Designing a nanobody against Longitudinals lacking protein-like

The target is Longitudinals lacking protein-like, from Chrysomelidae: MEDSELFGLRWDNYQSNLAASLYSLYKDMELCDVTISADGKSLRAHKNVLSVCSPYFKELFMANPGKDTTIILHGVDYNTLCSILEFIYQGEVTICQEEYEQFIRVAETLKLQGPTNNSSSLSSVNWIYNIGFTFIKM

Our starting nanobody, numbered sequentially along its chain, is: QVQLVESGGGLVRPGGSLRLSCAASGSISDFQYMGWYRQAPGKQRELVARIRILGGTYYADSVKGRFTISRDNAKNAVYLQMNSLKPEDTAVYYCNAFEGFSDGTQYWGQGTQVTVSS

Computed backbone of the complex, before any changes:
């Protein structure tokens, strides 16, 4: 039995390039299959990206398959929705201290893996969250 | 390297209006956040308004209802419409941009003076 010669092929920076490409699709509203609405304003997103980051969305979309869905987030301002989606697509976000409480409340409601109700101090020059990722200091 | 250039500052009487512009040397569609900060003499720089790539806005309480931030990706520009100006709005206003995903790099303009006085 002759073995064929094996070739190993690698796509360099595959994970980071994939993440950046999904964010580009989001920014350009391309290939979107769900609408998220808050405070009377809407944006488009991708069910698969939302589902892998949020068990809440995963369960919702599995229960309602095969349709372009609109999700209405009651009691959430549009800026908070934007910051949540930026966090989902990039794994990081910059928010003002005044936005922190609503951001965390929405993140907990969506069961995002990452942000917690950590009582660590907050400041205008420090962004601290306890999700197992390095925070970004502004 | 991105450069931000502010314009539109000046002297105005209380109750007047000014429109600040910030032009970027690169595409602003690469910035997640752009905004305006201000610094009065002897005070810390404070956030005035911020706008996200898809239009989410934040305003400091002191300017809500009087100032409007907007973003024009085609013109690579961010604007601050300032209405009903008060003497306490006197400051140097700085344009700011945050690149986001790639490295968290911030860019700052040189600032434009806004003076509100009789």
């Amino acid at each position: 039995m002759e073995d064929s010669e094996l070739f190993g092929l690698r796509w360099d920076n595959y994970q980071s390039n994939l993440a950046a490409s999904l964010y580009s699709l989001y920014k350009d509203m391309e290939l979107c299959d769900v609408t998220i609405s808050a405070d009377g304003k809407s944006l488009r997103a991708h069910k698969n990206v939302l589902s892998v980051c949020s068990p809440y969305f995963k369960e919702l979309f599995m229960a309602n398959p095969g349709k372009d869905t609109t999700i209405i987030l009651h009691g959430v301002d549009y800026n908070t929705l934007c910051s949540i989606l930026e966090f989902i697509y990039q794994g990081e976000v910059t928010i003002c201290q005044e936005e922190y409480e609503q951001f965390i409340r929405v993140a907990e409601t969506l069961k995002l893996q990452g942000p917690t109700n950590n009582s660590s101090s907050l400041s205008s020059v420090n962004w601290i969250y306890n999700i197992g990722f390095t925070f970004i200091k502004m | 390297q991105v450069q931000l250039v502010e314009s539109g500052g000046g002297l105005v009487r209380p109750g007047g209006s000014l429109r600040l512009s910030c032009a970027a040397s690169g595409s602003i569609s690469d910035f997640q956040y752009m905004g305006w900060y201000r610094q009065a003499p002897g005070k810390q720089r404070e956030l005035v308004a911020r706008i996200r790539i898809l239009g989410g806005t934040y305003y400091a309480d002191s300017v809500k209802g009087r100032f409007t931030i907007s973003r024009d990706n085609a013109k690579n520009a961010v604007y601050l419409q300032m209405n009903s100006l008060k003497p306490e709005d006197t400051a140097v206003y700085y344009c700011n941009a945050f690149e986001g995903f790639s490295d968290g790099t911030q860019y700052w303009g040189q600032g434009t003076q806004v003076t509100v006085s009789s």

Every structure and binding effect here is a computational prediction, with no experimental measurement behind it.

1. We begin in the binder's CDR2 with Leu54Gly. The leucine rests against the target's Tyr26, and its backbone hydrogen-bonds to target Tyr78. This swap is expected to hurt, and no reliable binding pose emerges. Glycine probably gives up useful hydrophobic contact while loosening the loop.

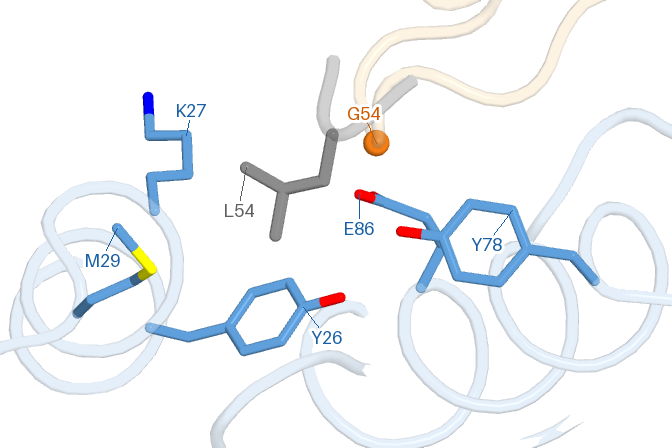
Leu54Gly near target Tyr26 and Tyr78, with the old side chain gray, the new one orange and target residues blue. Only one of the repeated predictions is pictured each time, with dashes for its possible hydrogen bonds; the text follows the consensus of the predictions, so the two can differ.

2. Next comes Gly100Arg in CDR3, where glycine only grazes target Gln90 and Glu92. It is expected to help greatly, and becomes the running best. Arginine lies along Glu92, forms a salt bridge with it and hydrogen-bonds to the Gln90 backbone. A long, positive side chain seems well suited to this acidic spot.

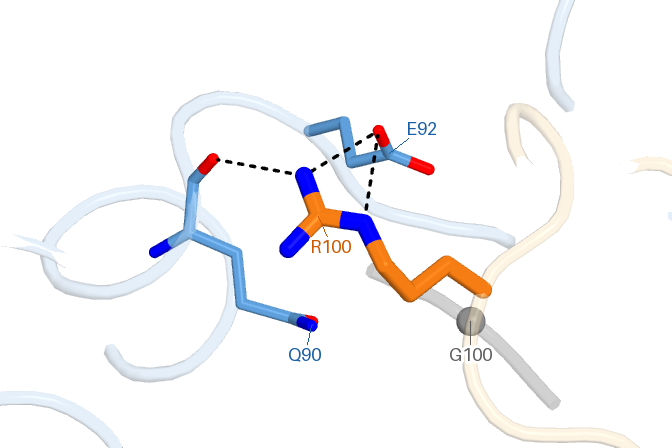
Gly100Arg beside target Gln90 and Glu92.

3. Gly55Glu alters a CDR2 residue that just brushes target Tyr78. We expect it to hurt badly, and the candidate has no dependable pose. The loop may need glycine's flexibility, or lack room for a charged side chain.

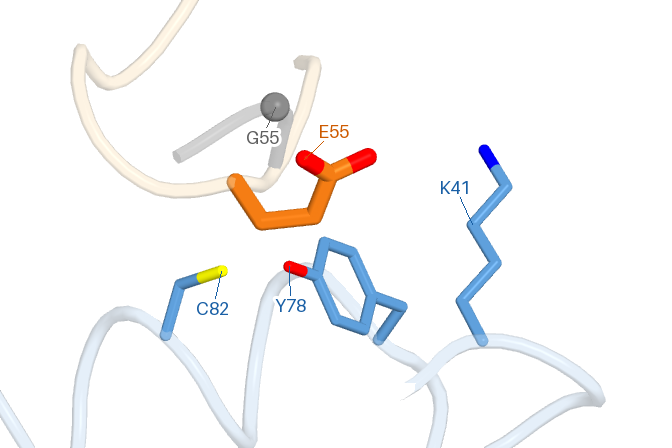
Gly55Glu laid onto the earlier design's pose, near target Lys41, Tyr78 and Cys82.

4. Now take Leu54Met/Gln106Met. Leu54 meets target Tyr26 and Tyr78, while Gln106, in CDR3, leans on target Met138. Together the swaps are expected to help, and both enter the running best. Met54 keeps the old contacts and reaches target Lys27 and Leu43, while Met106 settles against target Ile131. Binder Asp30 also gains a salt bridge to Lys27. Flexible hydrophobic side chains may fit these surfaces better, but we cannot credit either swap alone.

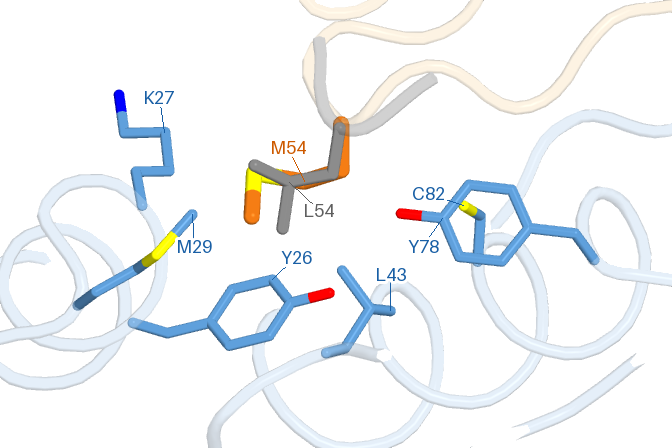
Leu54Met among target Tyr26, Lys27, Leu43 and Tyr78.

5. Consider Gln32Gly/Phe98Leu. In the running best, Gln32 of CDR1 hydrogen-bonds to target Tyr23 and touches Glu86, and Phe98 of CDR3 sits on target Thr94. The pair is expected to hurt considerably. Leucine still meets Thr94, but glycine makes no lasting contact, the pose shifts, and binder Tyr33 loses its hydrogen bonds to Glu86 and the Thr94 backbone. Removing a polar anchor could explain this, though the lost ring may matter too.

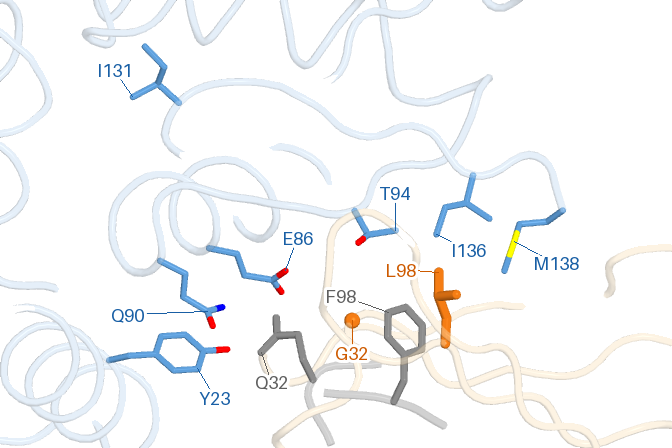
Gln32Gly/Phe98Leu with target Tyr23, Glu86 and Thr94.

6. Staying in CDR1, we try Tyr33His. The tyrosine lies against target Glu86 and Thr94, hydrogen-bonding to the former and to the latter's backbone. Histidine is expected to help, so it joins the running best. It keeps its hold on Glu86 but lets go of Thr94, and binder Asp30 trades its salt bridge with target Lys27 for a backbone hydrogen bond. A smaller polar ring may fit better beside Glu86, though the contacts do not clearly explain the gain.

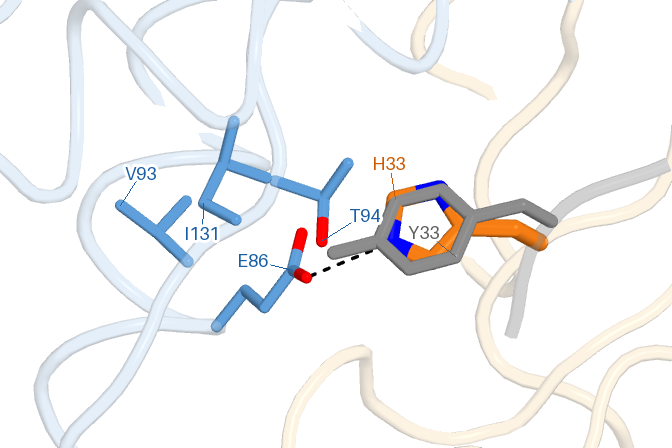
Tyr33His near target Glu86 and Thr94.

7. His33Phe/Phe98Tyr changes two rings, the histidine bonded to target Glu86 and the phenylalanine on target Thr94. This candidate is expected to hurt binding. Tyr98 adds a hydrogen bond to Thr94, but Phe33 leaves Glu86 for Thr94 and target Met138, and the pose moves. Phenylalanine cannot hydrogen-bond to a carboxylate, a plausible cause that this pair alone cannot establish.

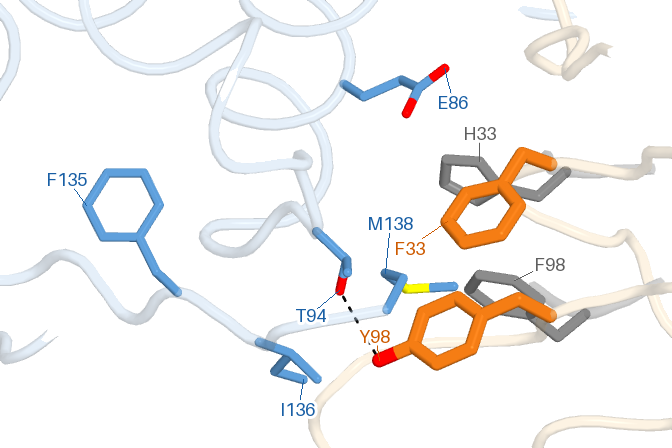
His33Phe/Phe98Tyr with target Glu86, Thr94 and Met138.

8. What about Phe98Met, at that same contact with target Thr94? We expect it to hurt. Methionine still touches Thr94, while binder Gln32 slips off target Glu86 and salt bridges form elsewhere. The contacts give no clear answer, but a rigid ring may support this part of the interface better than a flexible chain.

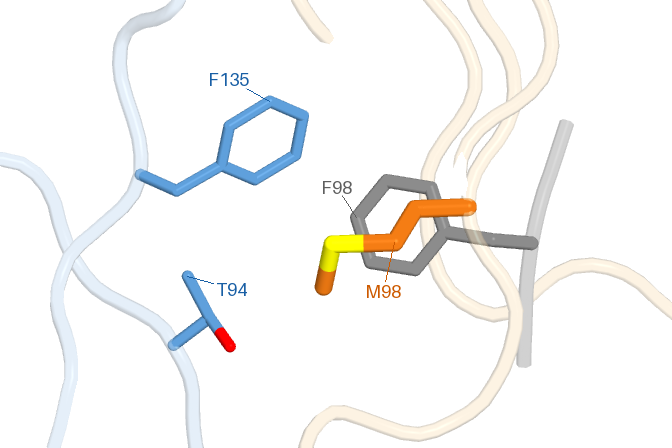
Phe98Met near target Thr94 and Phe135.

9. Further along CDR3 is Phe101Met. The phenylalanine covers target Glu92 and Val93, with a backbone hydrogen bond to Glu92. The swap is expected to hurt. Methionine retains all of this and even reaches target Thr94 and Phe135, though binder Gln32 loses its bond to target Tyr23. Ring shape may matter more here than extra reach.

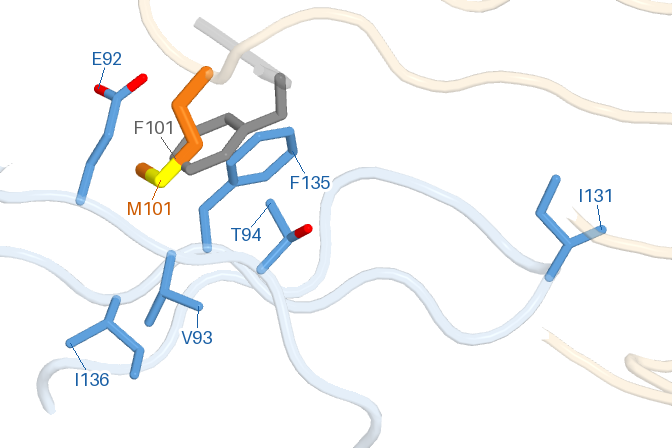
Phe101Met among target Glu92, Val93, Thr94 and Phe135.

10. In Asp30Ser/Gly56Ala, the CDR1 aspartate touches target Lys27, bonds to it through the backbone, and sits near the like-charged target Asp28. The CDR2 glycine skims target Tyr78, Asn79 and Cys82. These swaps are expected to hurt severely, leaving no trustworthy pose. Either lost attraction to Lys27 or crowding at position 56 could be responsible.

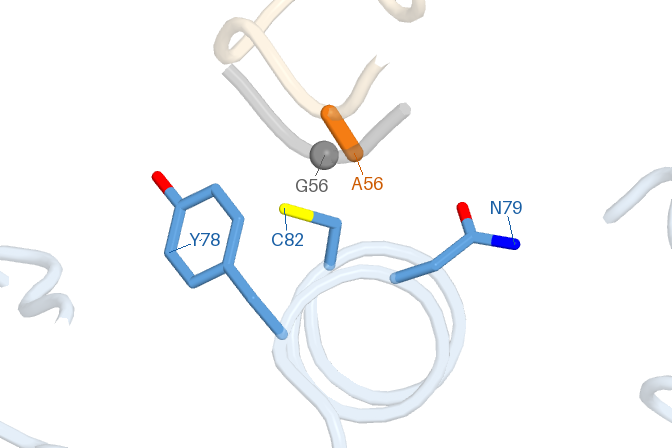
Gly56Ala beside target Tyr78, Asn79 and Cys82.

11. Ile53Val shortens a CDR2 side chain that leans on target Lys27. Losing that single carbon is expected to hurt. Valine still reaches Lys27, but hydrogen bonds from binder Asp30 to Lys27 and binder Gln32 to target Tyr23 disappear. Isoleucine's bulk may help keep neighboring CDR1 in place.

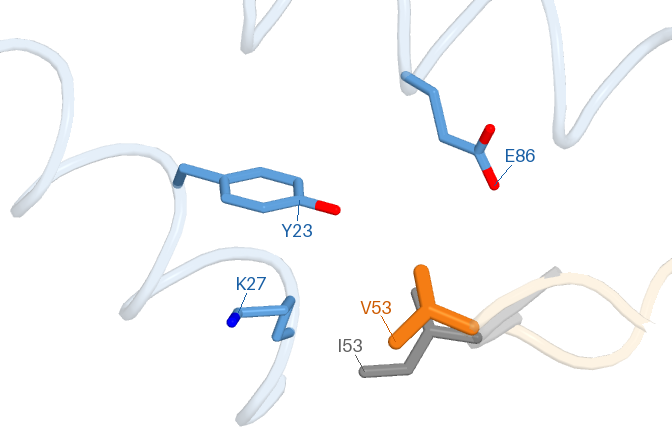
Ile53Val near target Tyr23, Lys27 and Glu86.

12. We turn to Phe98Tyr by itself, again at the ring resting on target Thr94. It is expected to make little difference, and the running best stands. Tyrosine adds a hydrogen bond to Thr94 while binder Glu99 loses one to target Gln90, perhaps an even trade. This points to His33Phe as the likelier source of harm in candidate 7.

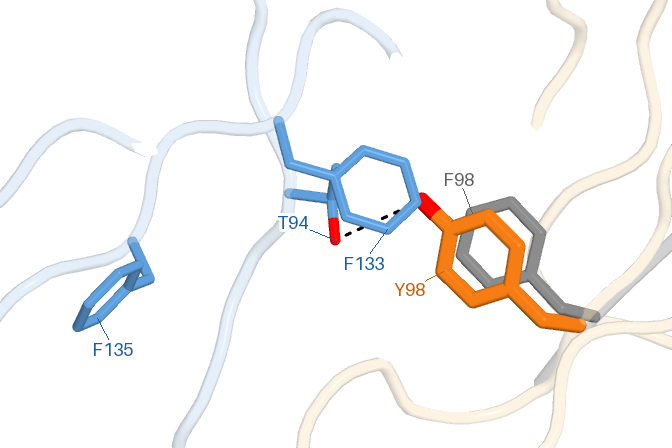
Phe98Tyr near target Thr94, Phe133 and Phe135.

13. Next door in CDR3 is Glu99Trp. The binder's glutamate hydrogen-bonds to target Tyr23 and Gln90 and forms a salt bridge with target Lys27. Tryptophan is expected to hurt a great deal. It finds no stable contact with the target, and binder Gln32 also lets go of Tyr23. A bulky, neutral ring apparently cannot replace a carboxylate among these polar partners.

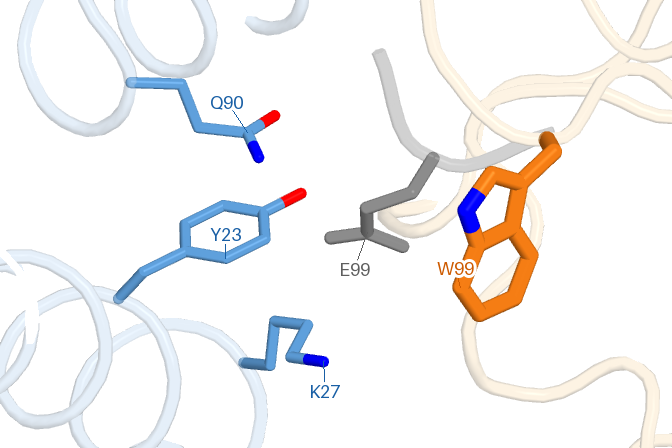
Glu99Trp with target Tyr23, Lys27 and Gln90.

14. Thr57Met replaces a CDR2 residue in glancing contact with target Asn79. Predicted binding is essentially unchanged, so we keep threonine. Methionine only brushes Asn79 and target Lys41, which suggests this position contributes little to the interface.

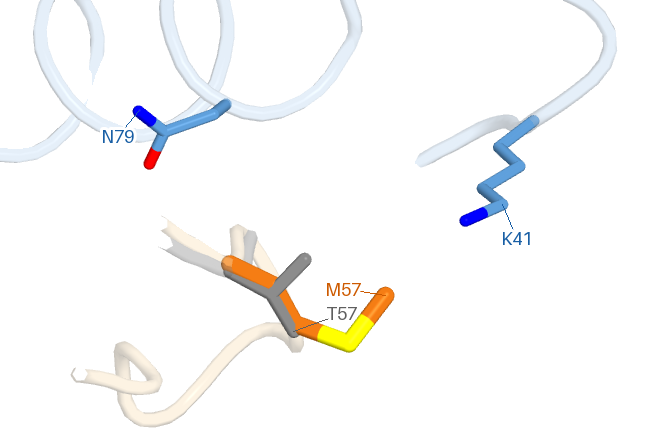
Thr57Met near target Lys41 and Asn79.

15. Now consider Tyr58Leu/Arg100Gly. Tyr58 of CDR2 lies across the target's Cys96, Glu98 and Glu99 and hydrogen-bonds to Glu98, while Arg100 rests on target Gln90 and Glu92. The combination is expected to hurt substantially. Leucine keeps the packing without the hydrogen bond, and glycine scarcely reaches Glu92. Undoing the gain from candidate 2 probably accounts for much of the loss, leaving leucine's share unknown.

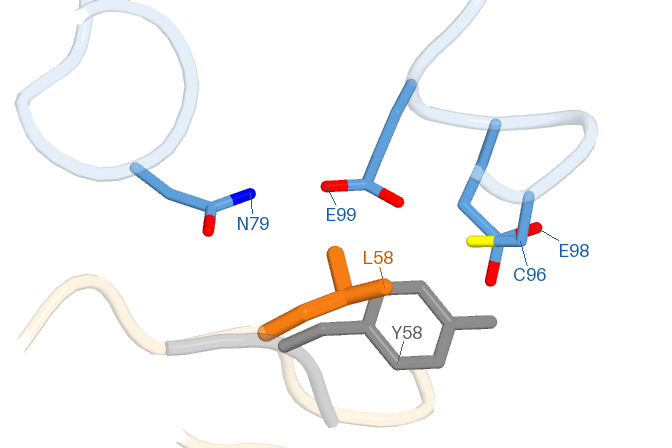
Tyr58Leu against target Cys96, Glu98 and Glu99.

The best design overall is candidate 6, carrying Tyr33His/Leu54Met/Gly100Arg/Gln106Met. It has a confidently modelled interface and is predicted to bind far better than the start.

Its sequence is: QVQLVESGGGLVRPGGSLRLSCAASGSISDFQHMGWYRQAPGKQRELVARIRIMGGTYYADSVKGRFTISRDNAKNAVYLQMNSLKPEDTAVYYCNAFERFSDGTMYWGQGTQVTVSS

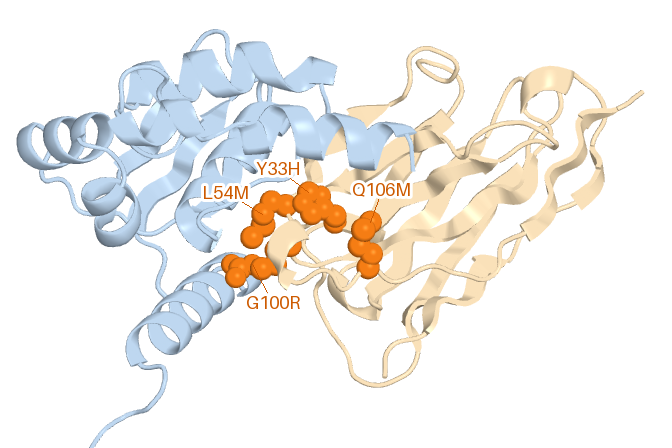
The final complex, with the target pale blue, the binder pale orange and side chains that differ from the start as orange spheres.

So what does this target want? The predictions favor positive and hydrogen-bonding side chains against its acidic residues. That means binder Arg100 by target Glu92, His33 on target Glu86, and Tyr58 on target Glu98. Binder Arg50 and Arg52, never varied, form salt bridges with target Glu99, and Arg52 also bridges to Glu86. Around target Tyr23 and Lys27, they favor keeping the binder's acidic Glu99 and, less certainly, its Gln32 and Asp30.

For packing, the predictions favor isoleucine at binder position 53, a long hydrophobic side chain at 54 against target Tyr26, and aromatic rings at 98 and 101 over target Thr94 and Val93. They argue against glycine at 54 or 100, tryptophan at 99 and probably a nonpolar ring at 33, and for leaving Gly55, and perhaps Gly56, alone.